# Replacements in a minibinder against a bacterial Rrf2 family transcriptional regulator

The target is a bacterial Rrf2 family transcriptional regulator.

Target sequence: MASVNTQFSIAVHVMTAIAHHDGIFASEILAGSVNANPVFVKRILVKLSKAKLAKTTVGKSGGYGLARSPKSISLLDIYSAVNPPDAFAIHTYPVRKECVVSSNIKEVMSDILVDTQEAVHRELRQTTLADVVAKIRARSD

Starting binder sequence: SVYTATRVYGGTTYRIRLAQEGNEIDLSVFEGDEEVDVAYVVNFDIDDPRERALLLAAAEEFIAFYDENREFFAALN

Predicted structure:
């Protein structure tokens, strides 16, 4: 069973492949790079297109390219485009009203998780697609 | 501007919608009320018949891919 965060990593992989080769690629080629079912990759490309991070070139040599410079695309932009489920979920079992913890814990945790998610967003904002490409290139040399 | 078309493939009816604002085009494909594809295209003119035909051909290509892989798309929802 796939993790809830698989979509983000697939999206970064696809965007990195496009950026690294500086080209236009059919979804099948991008799916080959991920080595995943083309349907999964196509679903991600739809989300990237809705967010205007990927653009489509039509015609015989068409496919997907970047809509913006890799330097202007943060990992937060990609994360937001795929909108993955939160890493932590608050349980939904019924409240026992006579228990002060049961009556209050969901609100307390909600506040804590808001701060946690903001920290995740801050970290992702600091890294660009260009940074990821540079890291890949450094490893291949 | 907006252009719409209908295609029947494999017994299923799909709607294609091209919506242009400036030089930006949203190409959408629907099965019933479900938007099953979106492509972002730039620097085309949906009112030019030859350019519109290219956009419609791209939509038709996705429709074939989607219809042939319907079970996988249903499983991802």
């Amino acid at each position: 069973m796939a993790s809830v965060n698989t979509q983000f990593s697939i999206a970064v992989h696809v965007m990195t492949a496009i950026a690294h080769h500086d080209g236009i690629f059919a979804s099948e080629i991008l799916a080959g790079s991920v080595n995943a079912n083309p349907v999964f990759v196509k679903r991600i490309l739809v989300k990237l297109s809705k967010a205007k991070l990927a653009k489509t070139t039509v015609g015989k040599s068409g496919g997907y390219g970047l809509a913006r410079s890799p330097k202007s695309i943060s990992l937060l932009d990609i994360y937001s485009a795929v909108n993955p489920p939160d890493a932590f979920a608050i349980h939904t079992y019924p409240v026992r009203k006579e228990c002060v913890v049961s009556s209050n814990i969901k609100e307390v945790m909600s506040d804590i998780l808001v701060d946690t998610q903001e920290a995740v967003h801050r970290e992702l904002r600091q890294t660009t697609l260009a940074d990821v490409v540079a890291k890949i290139r450094a490893r291949s040399d | 501007s907006v252009y719409t078309a209908t295609r029947v493939y494999g017994g299923t009816t799909y709607r294609i919608r091209l919506a242009q604002e400036g030089n930006e085009i949203d190409l959408s494909v629907f099965e019933g009320d479900e938007e099953v594809d979106v492509a972002y295209v730039v620097n085309f003119d949906i009112d030019d018949p030859r350019e519109r035909a290219l956009l419609l051909a791209a939509a038709e290509e996705f429709i074939a891919f989607y219809d042939e892989n319907r079970e996988f798309f249903a499983a991802l929802n």

All structures and changes in binding described here are computed predictions, not laboratory measurements.

## V42S+F73L

Binder Val42, on strand 4, grazes target Lys55, while binder Phe73, on helix 1, rests against target Val39 and Arg43. With serine and leucine in their places, the modelled interface deteriorates, and the starting design remains the current lead. The variant cannot be placed on the target with confidence. Both replacements remove nonpolar surface, which may explain the result, but their effects cannot be separated.

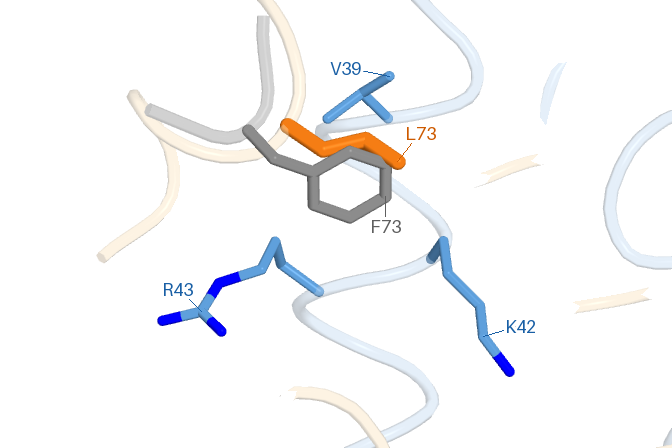
F73L, with the variant superposed on the earlier design's pose, showing the old side chain in gray, the new one in orange and target Val39, Lys42 and Arg43 in blue. Each close-up shows one of several predicted models, with close polar atoms joined by dashes; the text goes by what most predictions agree on, which may be fewer bonds.

## D37S

Serine replaces binder Asp37, a strand 4 residue that forms a salt bridge with target Lys42. The modelled interface deteriorates, and no reliable binding mode emerges. Serine is short and neutral, so the likely cost is the negative charge that pairs with the lysine.

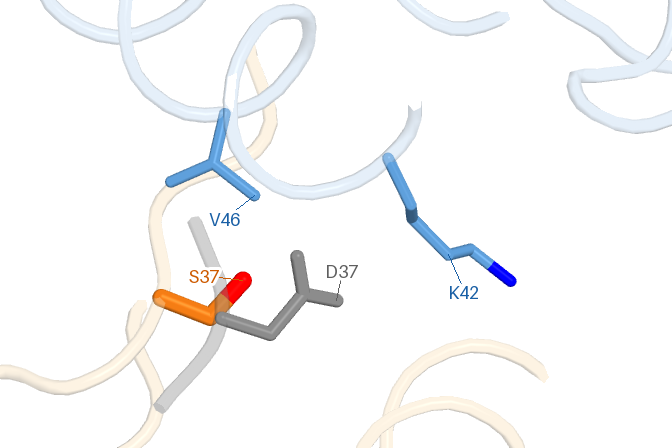
D37S beside target Lys42 and Val46.

## F62E

Phe62 on binder helix 1 lies against target Lys42 and here becomes glutamate. Relative to the current lead, the modelled interface deteriorates. The binder's placement is uncertain, so no new contacts can be assigned. An acid might seem well suited to a lysine, but this lysine already pairs with binder Asp37, and a second carboxylate nearby may bring repulsion or be costly to shield from water.

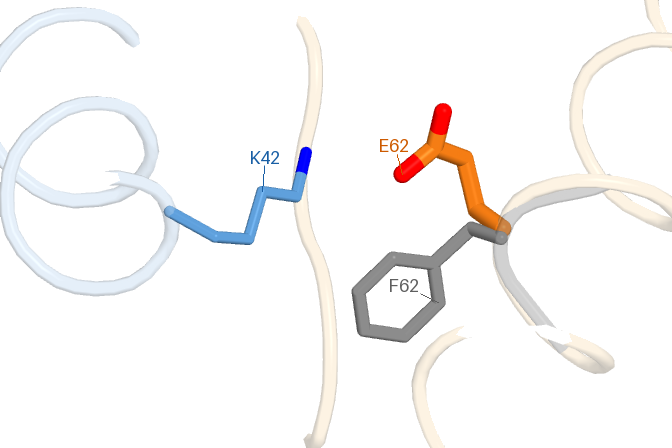
F62E and target Lys42, with the variant superposed on the earlier design's pose.

## A58Y

Binder Ala58, on helix 1, contacts target Val58. When it becomes tyrosine, the modelled interface improves, and A58Y is carried forward in the current lead. The tyrosine keeps the contact with target Val58, reaches target Thr56, and hydrogen bonds to target Lys42 and Tyr64. The larger side chain probably covers surface that a methyl group leaves open, while its hydroxyl finds polar partners.

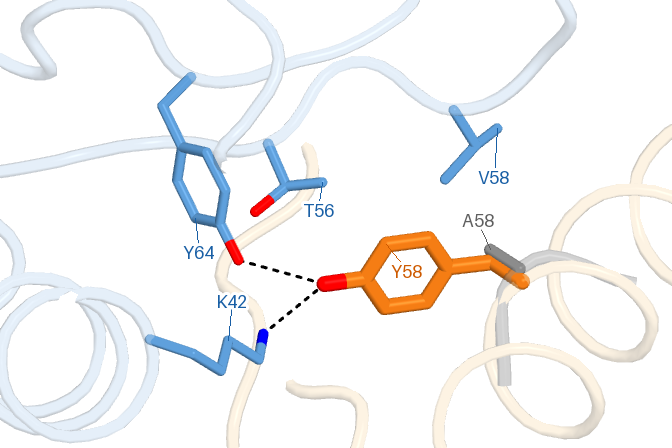
A58Y among target Lys42, Thr56, Val58 and Tyr64.

## V41S

This variant puts serine in place of binder Val41, a strand 4 residue in marginal contact with target Thr56 and Val58. The modelled interface deteriorates sharply, leaving no dependable arrangement of the two chains. Such light contacts hardly account for so large an effect. Valine is nonpolar and favors strand geometry, so it may also help hold this part of the binder in shape.

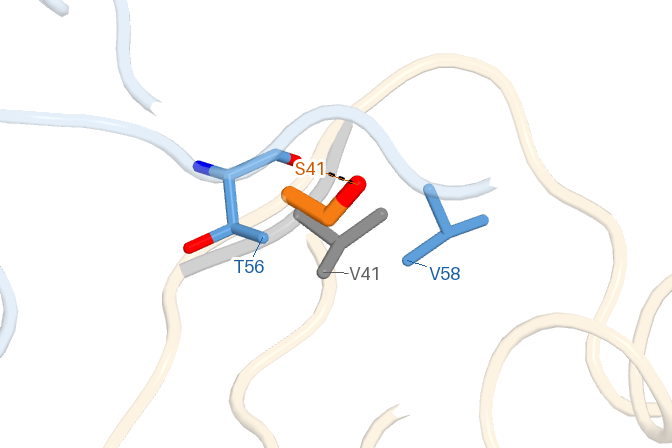
V41S next to target Thr56 and Val58.

## A39V

Ala39 on binder strand 4 sits against target Thr56. With valine at this position, the modelled interface deteriorates markedly. The variant has no well-defined position on the target. One plausible reason is crowding: the neighboring binder residue, Tyr40, makes a backbone hydrogen bond with target Thr56, and a branched side chain may not fit where the chains come so close.

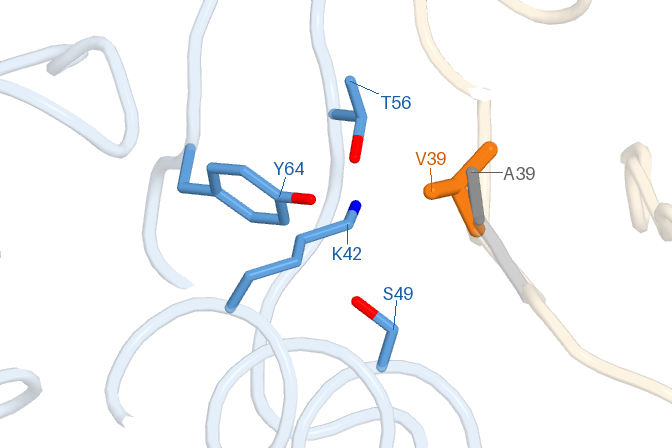
A39V with target Lys42, Ser49, Thr56 and Tyr64.

## L54W

Tryptophan replaces binder Leu54, which brushes target Val58 from helix 1. The modelled interface deteriorates. The indole now contacts target Gly59, while binder Tyr58 loses its hydrogen bond to target Lys42. The bulky ring may disturb the fit of the tyrosine one helical turn away, outweighing whatever its own contact adds.

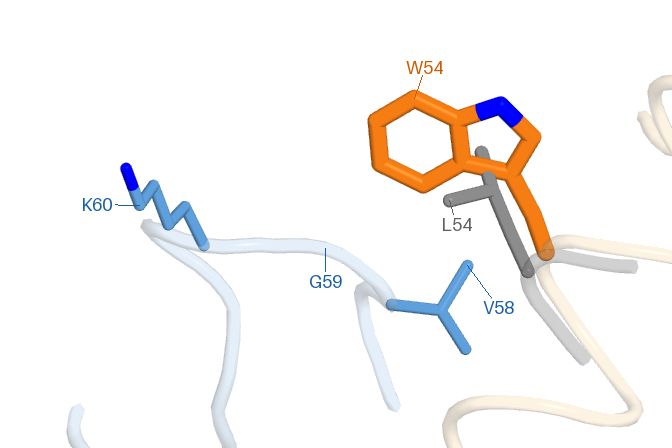
L54W near target Val58, Gly59 and Lys60.

## A39G

Binder Ala39, which meets target Thr56, becomes glycine. Here the modelled interface deteriorates severely, and the complex is no longer predicted with confidence. Glycine removes the methyl group and makes the strand more flexible. Taken with A39V, this suggests a narrow size preference, in which alanine offers some packing and backbone restraint without crowding.

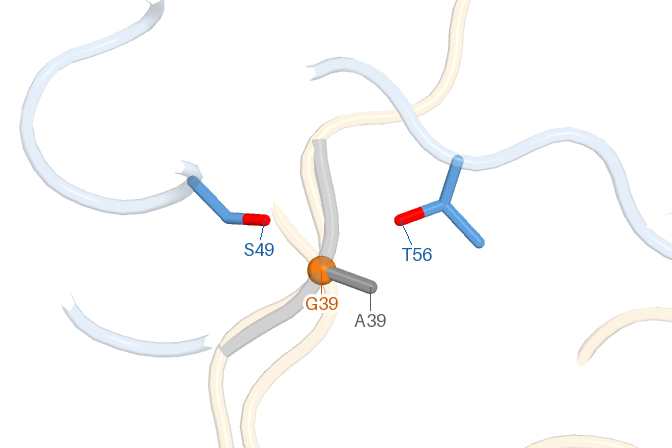
A39G beside target Ser49 and Thr56.

## Y40I

Tyr40 on binder strand 4 lies against target Lys52, Lys55 and Ala67, and its backbone hydrogen bonds to that of target Thr56. On replacement with isoleucine, the modelled interface deteriorates greatly. No trustworthy binding mode remains. Isoleucine suits a strand and could make the same backbone bond, so the loss probably lies in the side chain, where a flat aromatic ring offers a broad surface to the aliphatic stems of the lysines.

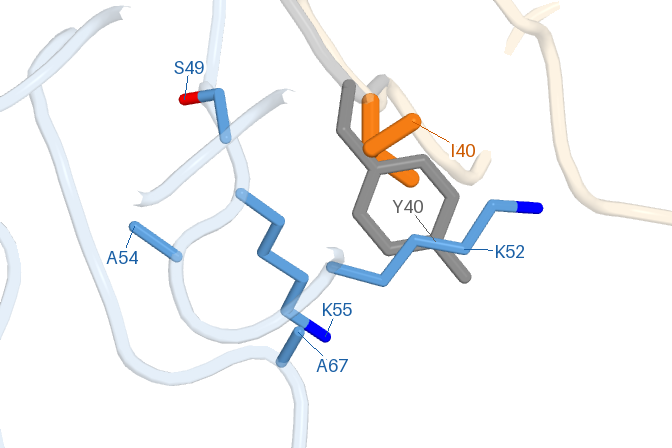
Y40I with target Ser49, Lys52, Ala54, Lys55 and Ala67.

## E35D

Binder Glu35, on strand 4, forms a salt bridge with target Lys50 and is replaced by aspartate, which is one methylene shorter. The modelled interface deteriorates. The aspartate makes the same salt bridge, so the contacts do not explain the difference. The longer glutamate may simply reach the lysine with better geometry.

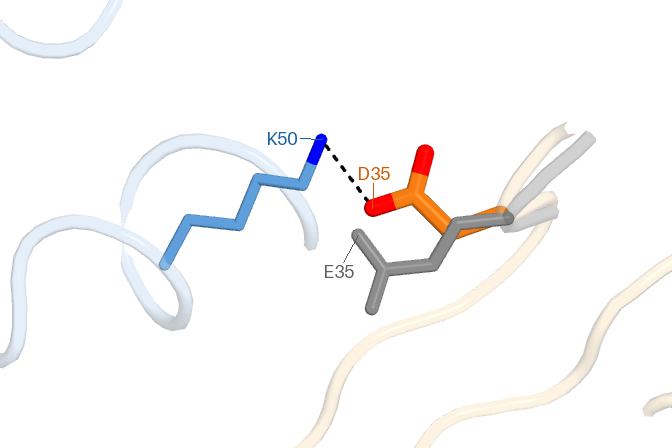
E35D and target Lys50.

## L55F

Leu55 on binder helix 1 touches target Val58. With phenylalanine there, the modelled interface deteriorates substantially, and the binder's position becomes uncertain. Both residues are hydrophobic, which points to shape as the likely cause. A rigid ring may fit poorly against the target or within the binder's own fold.

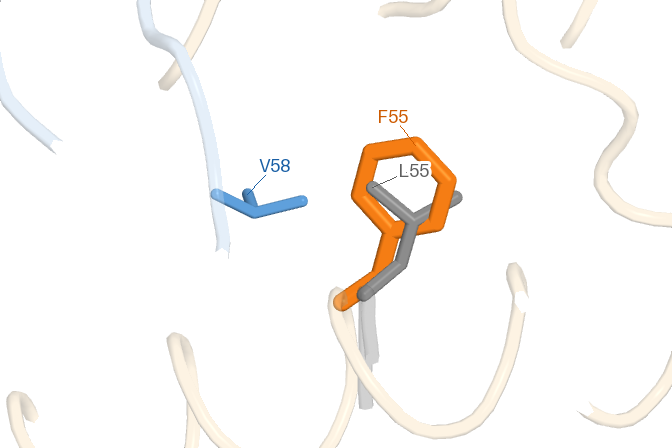
L55F next to target Val58.

## Y58H

Histidine replaces binder Tyr58, which contacts target Thr56 and Val58 and hydrogen bonds to target Lys42 and Tyr64. The modelled interface is essentially unchanged, and the current lead keeps tyrosine. Histidine retains only the contact with target Val58, a residue that binder Leu55 no longer packs against. This suggests that a ring over the valine matters more than the tyrosine's hydrogen bonds.

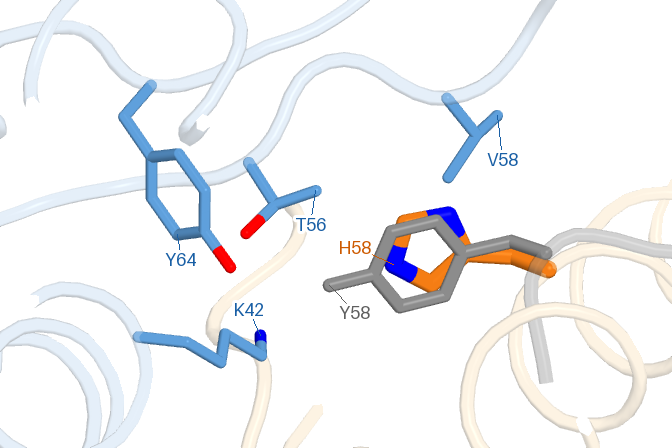
Y58H among target Lys42, Thr56, Val58 and Tyr64.

## F62N

Binder Phe62, lying against target Lys42, becomes asparagine. The modelled interface improves, and the current lead now carries A58Y+F62N. The asparagine only skims the lysine, binder Tyr58 loses both its hydrogen bonds to the target, and binder Leu55 loses its packing with target Val58, so the contacts do not explain the gain. A smaller, neutral, polar residue may ease crowding near the lysine without adding the charge of glutamate. However, F62E lacks the tyrosine at binder position 58, so the two variants are not strictly comparable.

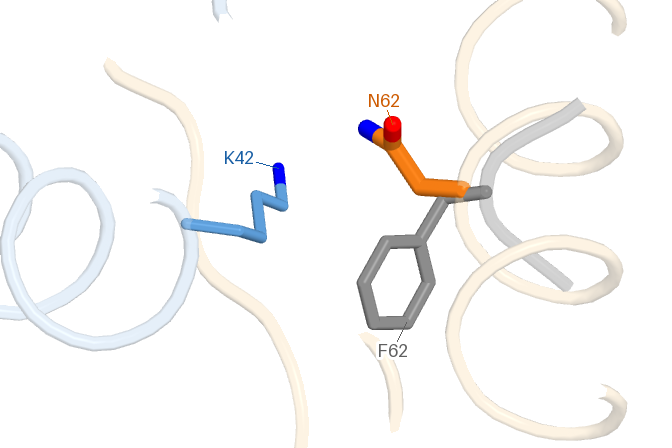
F62N beside target Lys42.

## D37I

Isoleucine takes the place of binder Asp37, the salt bridge partner of target Lys42. Compared with the current lead, the modelled interface deteriorates. The isoleucine makes no consistent contact with the target. Binder Asn62 gains a hydrogen bond to the lysine, and binder Leu76 loses contact with target Val39. Since both a polar and a nonpolar neutral replacement fare worse than aspartate, charge appears to be what this position supplies.

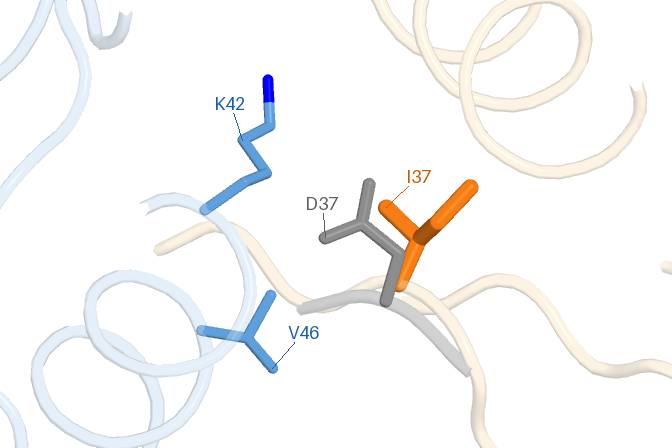
D37I near target Lys42 and Val46.

## A39H+F65L

In the current lead, binder Ala39 lightly touches target Ser49 and Thr56, and Phe65 on binder helix 1 rests on target Val39 and Lys42. When they become histidine and leucine, the modelled interface deteriorates. The binder adopts a different pose, with the histidine grazing target Ser27, Val46 and Tyr64 and the leucine against target Glu28. Added bulk on the strand or loss of the helix's ring could each disfavor the earlier arrangement, and this variant isolates neither.

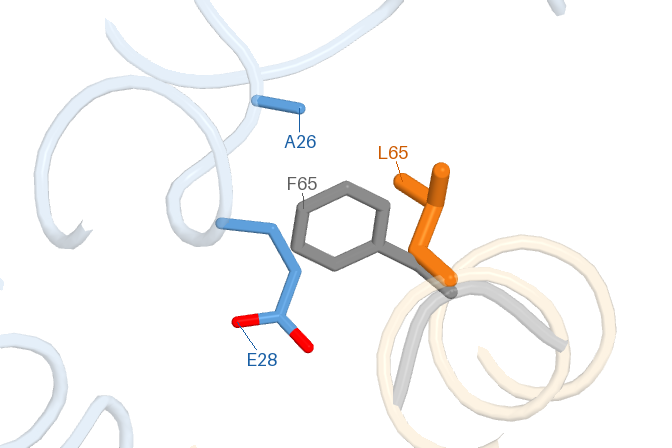
F65L with target Ala26 and Glu28, the earlier binder superposed on the new pose.

## F44L+F73W

Leucine replaces binder Phe44, a loop residue touching target Val58, and tryptophan replaces binder Phe73, which touches target Val39. The modelled interface deteriorates steeply. The pose shifts, leaving the leucine scarcely in reach of target Val58 and the tryptophan on target Pro38.

The binder's strands also change partners. Binder Asp26 moves its salt bridge from target Lys52 to Lys50, binder Glu35 moves from target Lys50 to Arg43, and binder Val38 leaves target Lys50 for Lys42. The sheet seems to slide along the target helix into a poorer fit, although either replacement could be responsible.

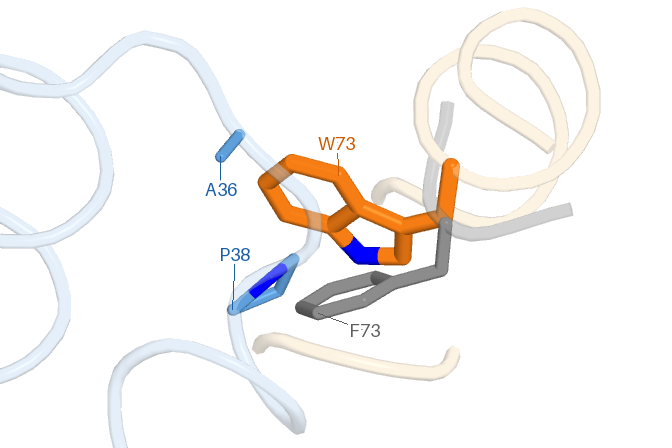
F73W with target Ala36 and Pro38, the earlier binder superposed on the new pose.

## Y40D

Aspartate replaces binder Tyr40, which contacts target Lys52, Lys55 and Ala67 and pairs through its backbone with target Thr56. The modelled interface deteriorates markedly, with no credible placement of the binder. The nearby lysines might be expected to welcome an acid, but aspartate offers little packing surface and is poorly suited to strands. As with Y40I, loss of the ring is a likely cause.

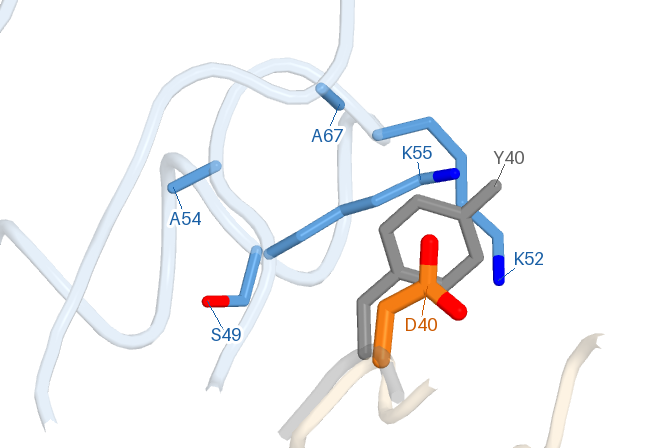
Y40D with target Ser49, Lys52, Ala54, Lys55 and Ala67.

## V41I+F72E

Binder Val41, which contacts target Val58 in the current lead, becomes isoleucine, and Phe72 on binder helix 1, which contacts target Val39, becomes glutamate. The modelled interface improves, and both replacements join the current lead. The isoleucine lies against target Thr56 as well as Val58, while the glutamate still touches target Val39, presumably through its methylene groups. Better nonpolar packing at binder position 41 would agree with the V41S result, but neither replacement can be credited alone.

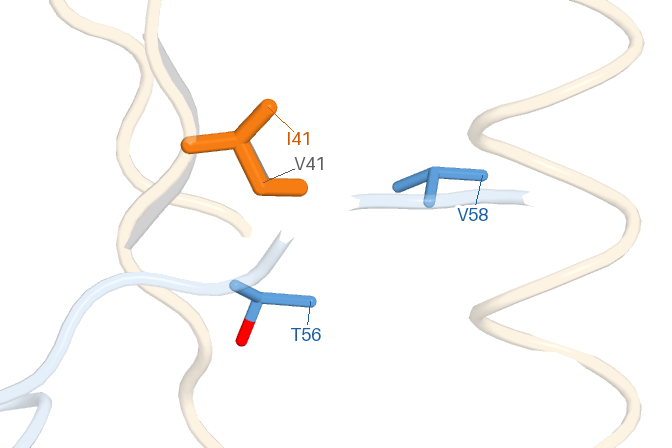
V41I next to target Thr56 and Val58.

## E72R+F73I

Binder Glu72 touches target Val39, and binder Phe73 lies against target Val39 and Lys42. With arginine and isoleucine in their places, the modelled interface deteriorates. The arginine finds no stable partner on the target, and the isoleucine meets target Pro38. The pose shifts much as in F44L+F73W, with binder Asp26, Glu35 and Val38 moving to target Lys50, Arg43 and Lys42, respectively. Both variants remove binder Phe73, which suggests that it helps set the alignment, although it is never replaced alone. A positive charge may also be unwelcome near this basic surface.

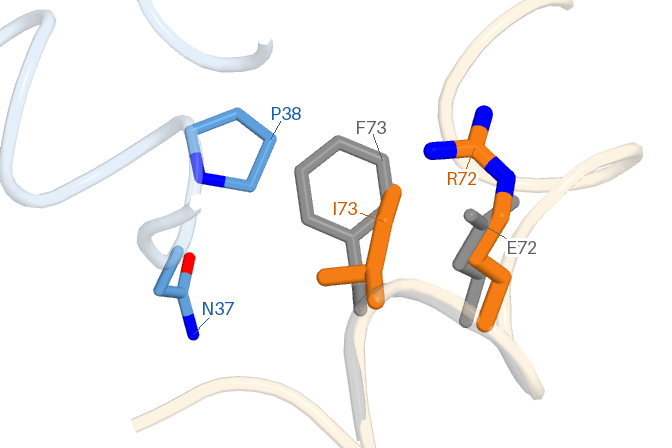
E72R+F73I with target Asn37 and Pro38, the earlier binder superposed on the new pose.

## V41I+A58Y+F62N+F72E

The best design overall carries V41I+A58Y+F62N+F72E. Its modelled interface improves greatly on that of the starting design and is predicted with confidence.

Final binder sequence: SVYTATRVYGGTTYRIRLAQEGNEIDLSVFEGDEEVDVAYIVNFDIDDPRERALLLAYAEENIAFYDENREEFAALN

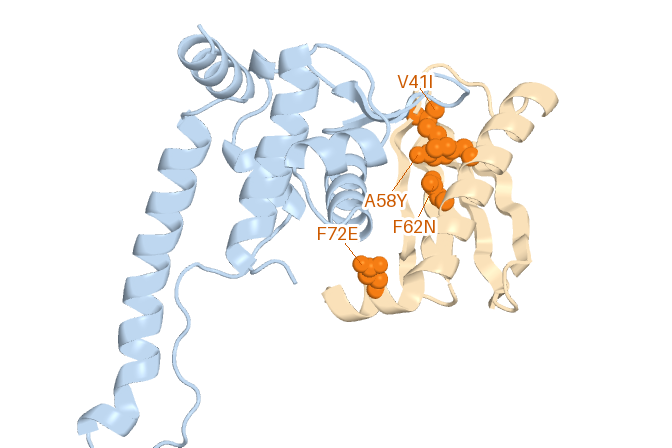
The whole final complex, with the target in pale blue, the binder in pale orange and the side chains that differ from the start as orange spheres.

## What the predictions favor against this target

The predictions favor acidic residues on the binder's sheet facing the target's lysines. Binder Asp26, Glu35 and Asp37 pair with target Lys52, Lys50 and Lys42, respectively, with glutamate preferred to aspartate at position 35 and an acid preferred to neutral residues at 37. Alongside them, binder Val38 covers target Val46, Ser49 and Lys50.

Along the target's strand, close fit appears to dominate. Binder Tyr40 supplies a backbone hydrogen bond to target Thr56 and packs against target Lys52, Lys55 and Ala67. Binder position 39 does best with alanine, while a branched nonpolar residue at 41 and a ring at 58 cover target Thr56 and Val58. With tyrosine at binder position 58, asparagine is preferred to phenylalanine at 62.

Further along the helix, binder Phe65, Asn69, Glu72, Phe73 and Leu76 gather around target Val39, and binder Leu76 and Asn77 hydrogen bond to target Arg43. Phenylalanine is favored at binder positions 65 and 73, although that evidence comes only from paired replacements.

In the binder, the predictions argue against glycine or added bulk at 39, loss of the ring at 40, serine at 41, large aromatic residues at 54 or 55, and glutamate at 62.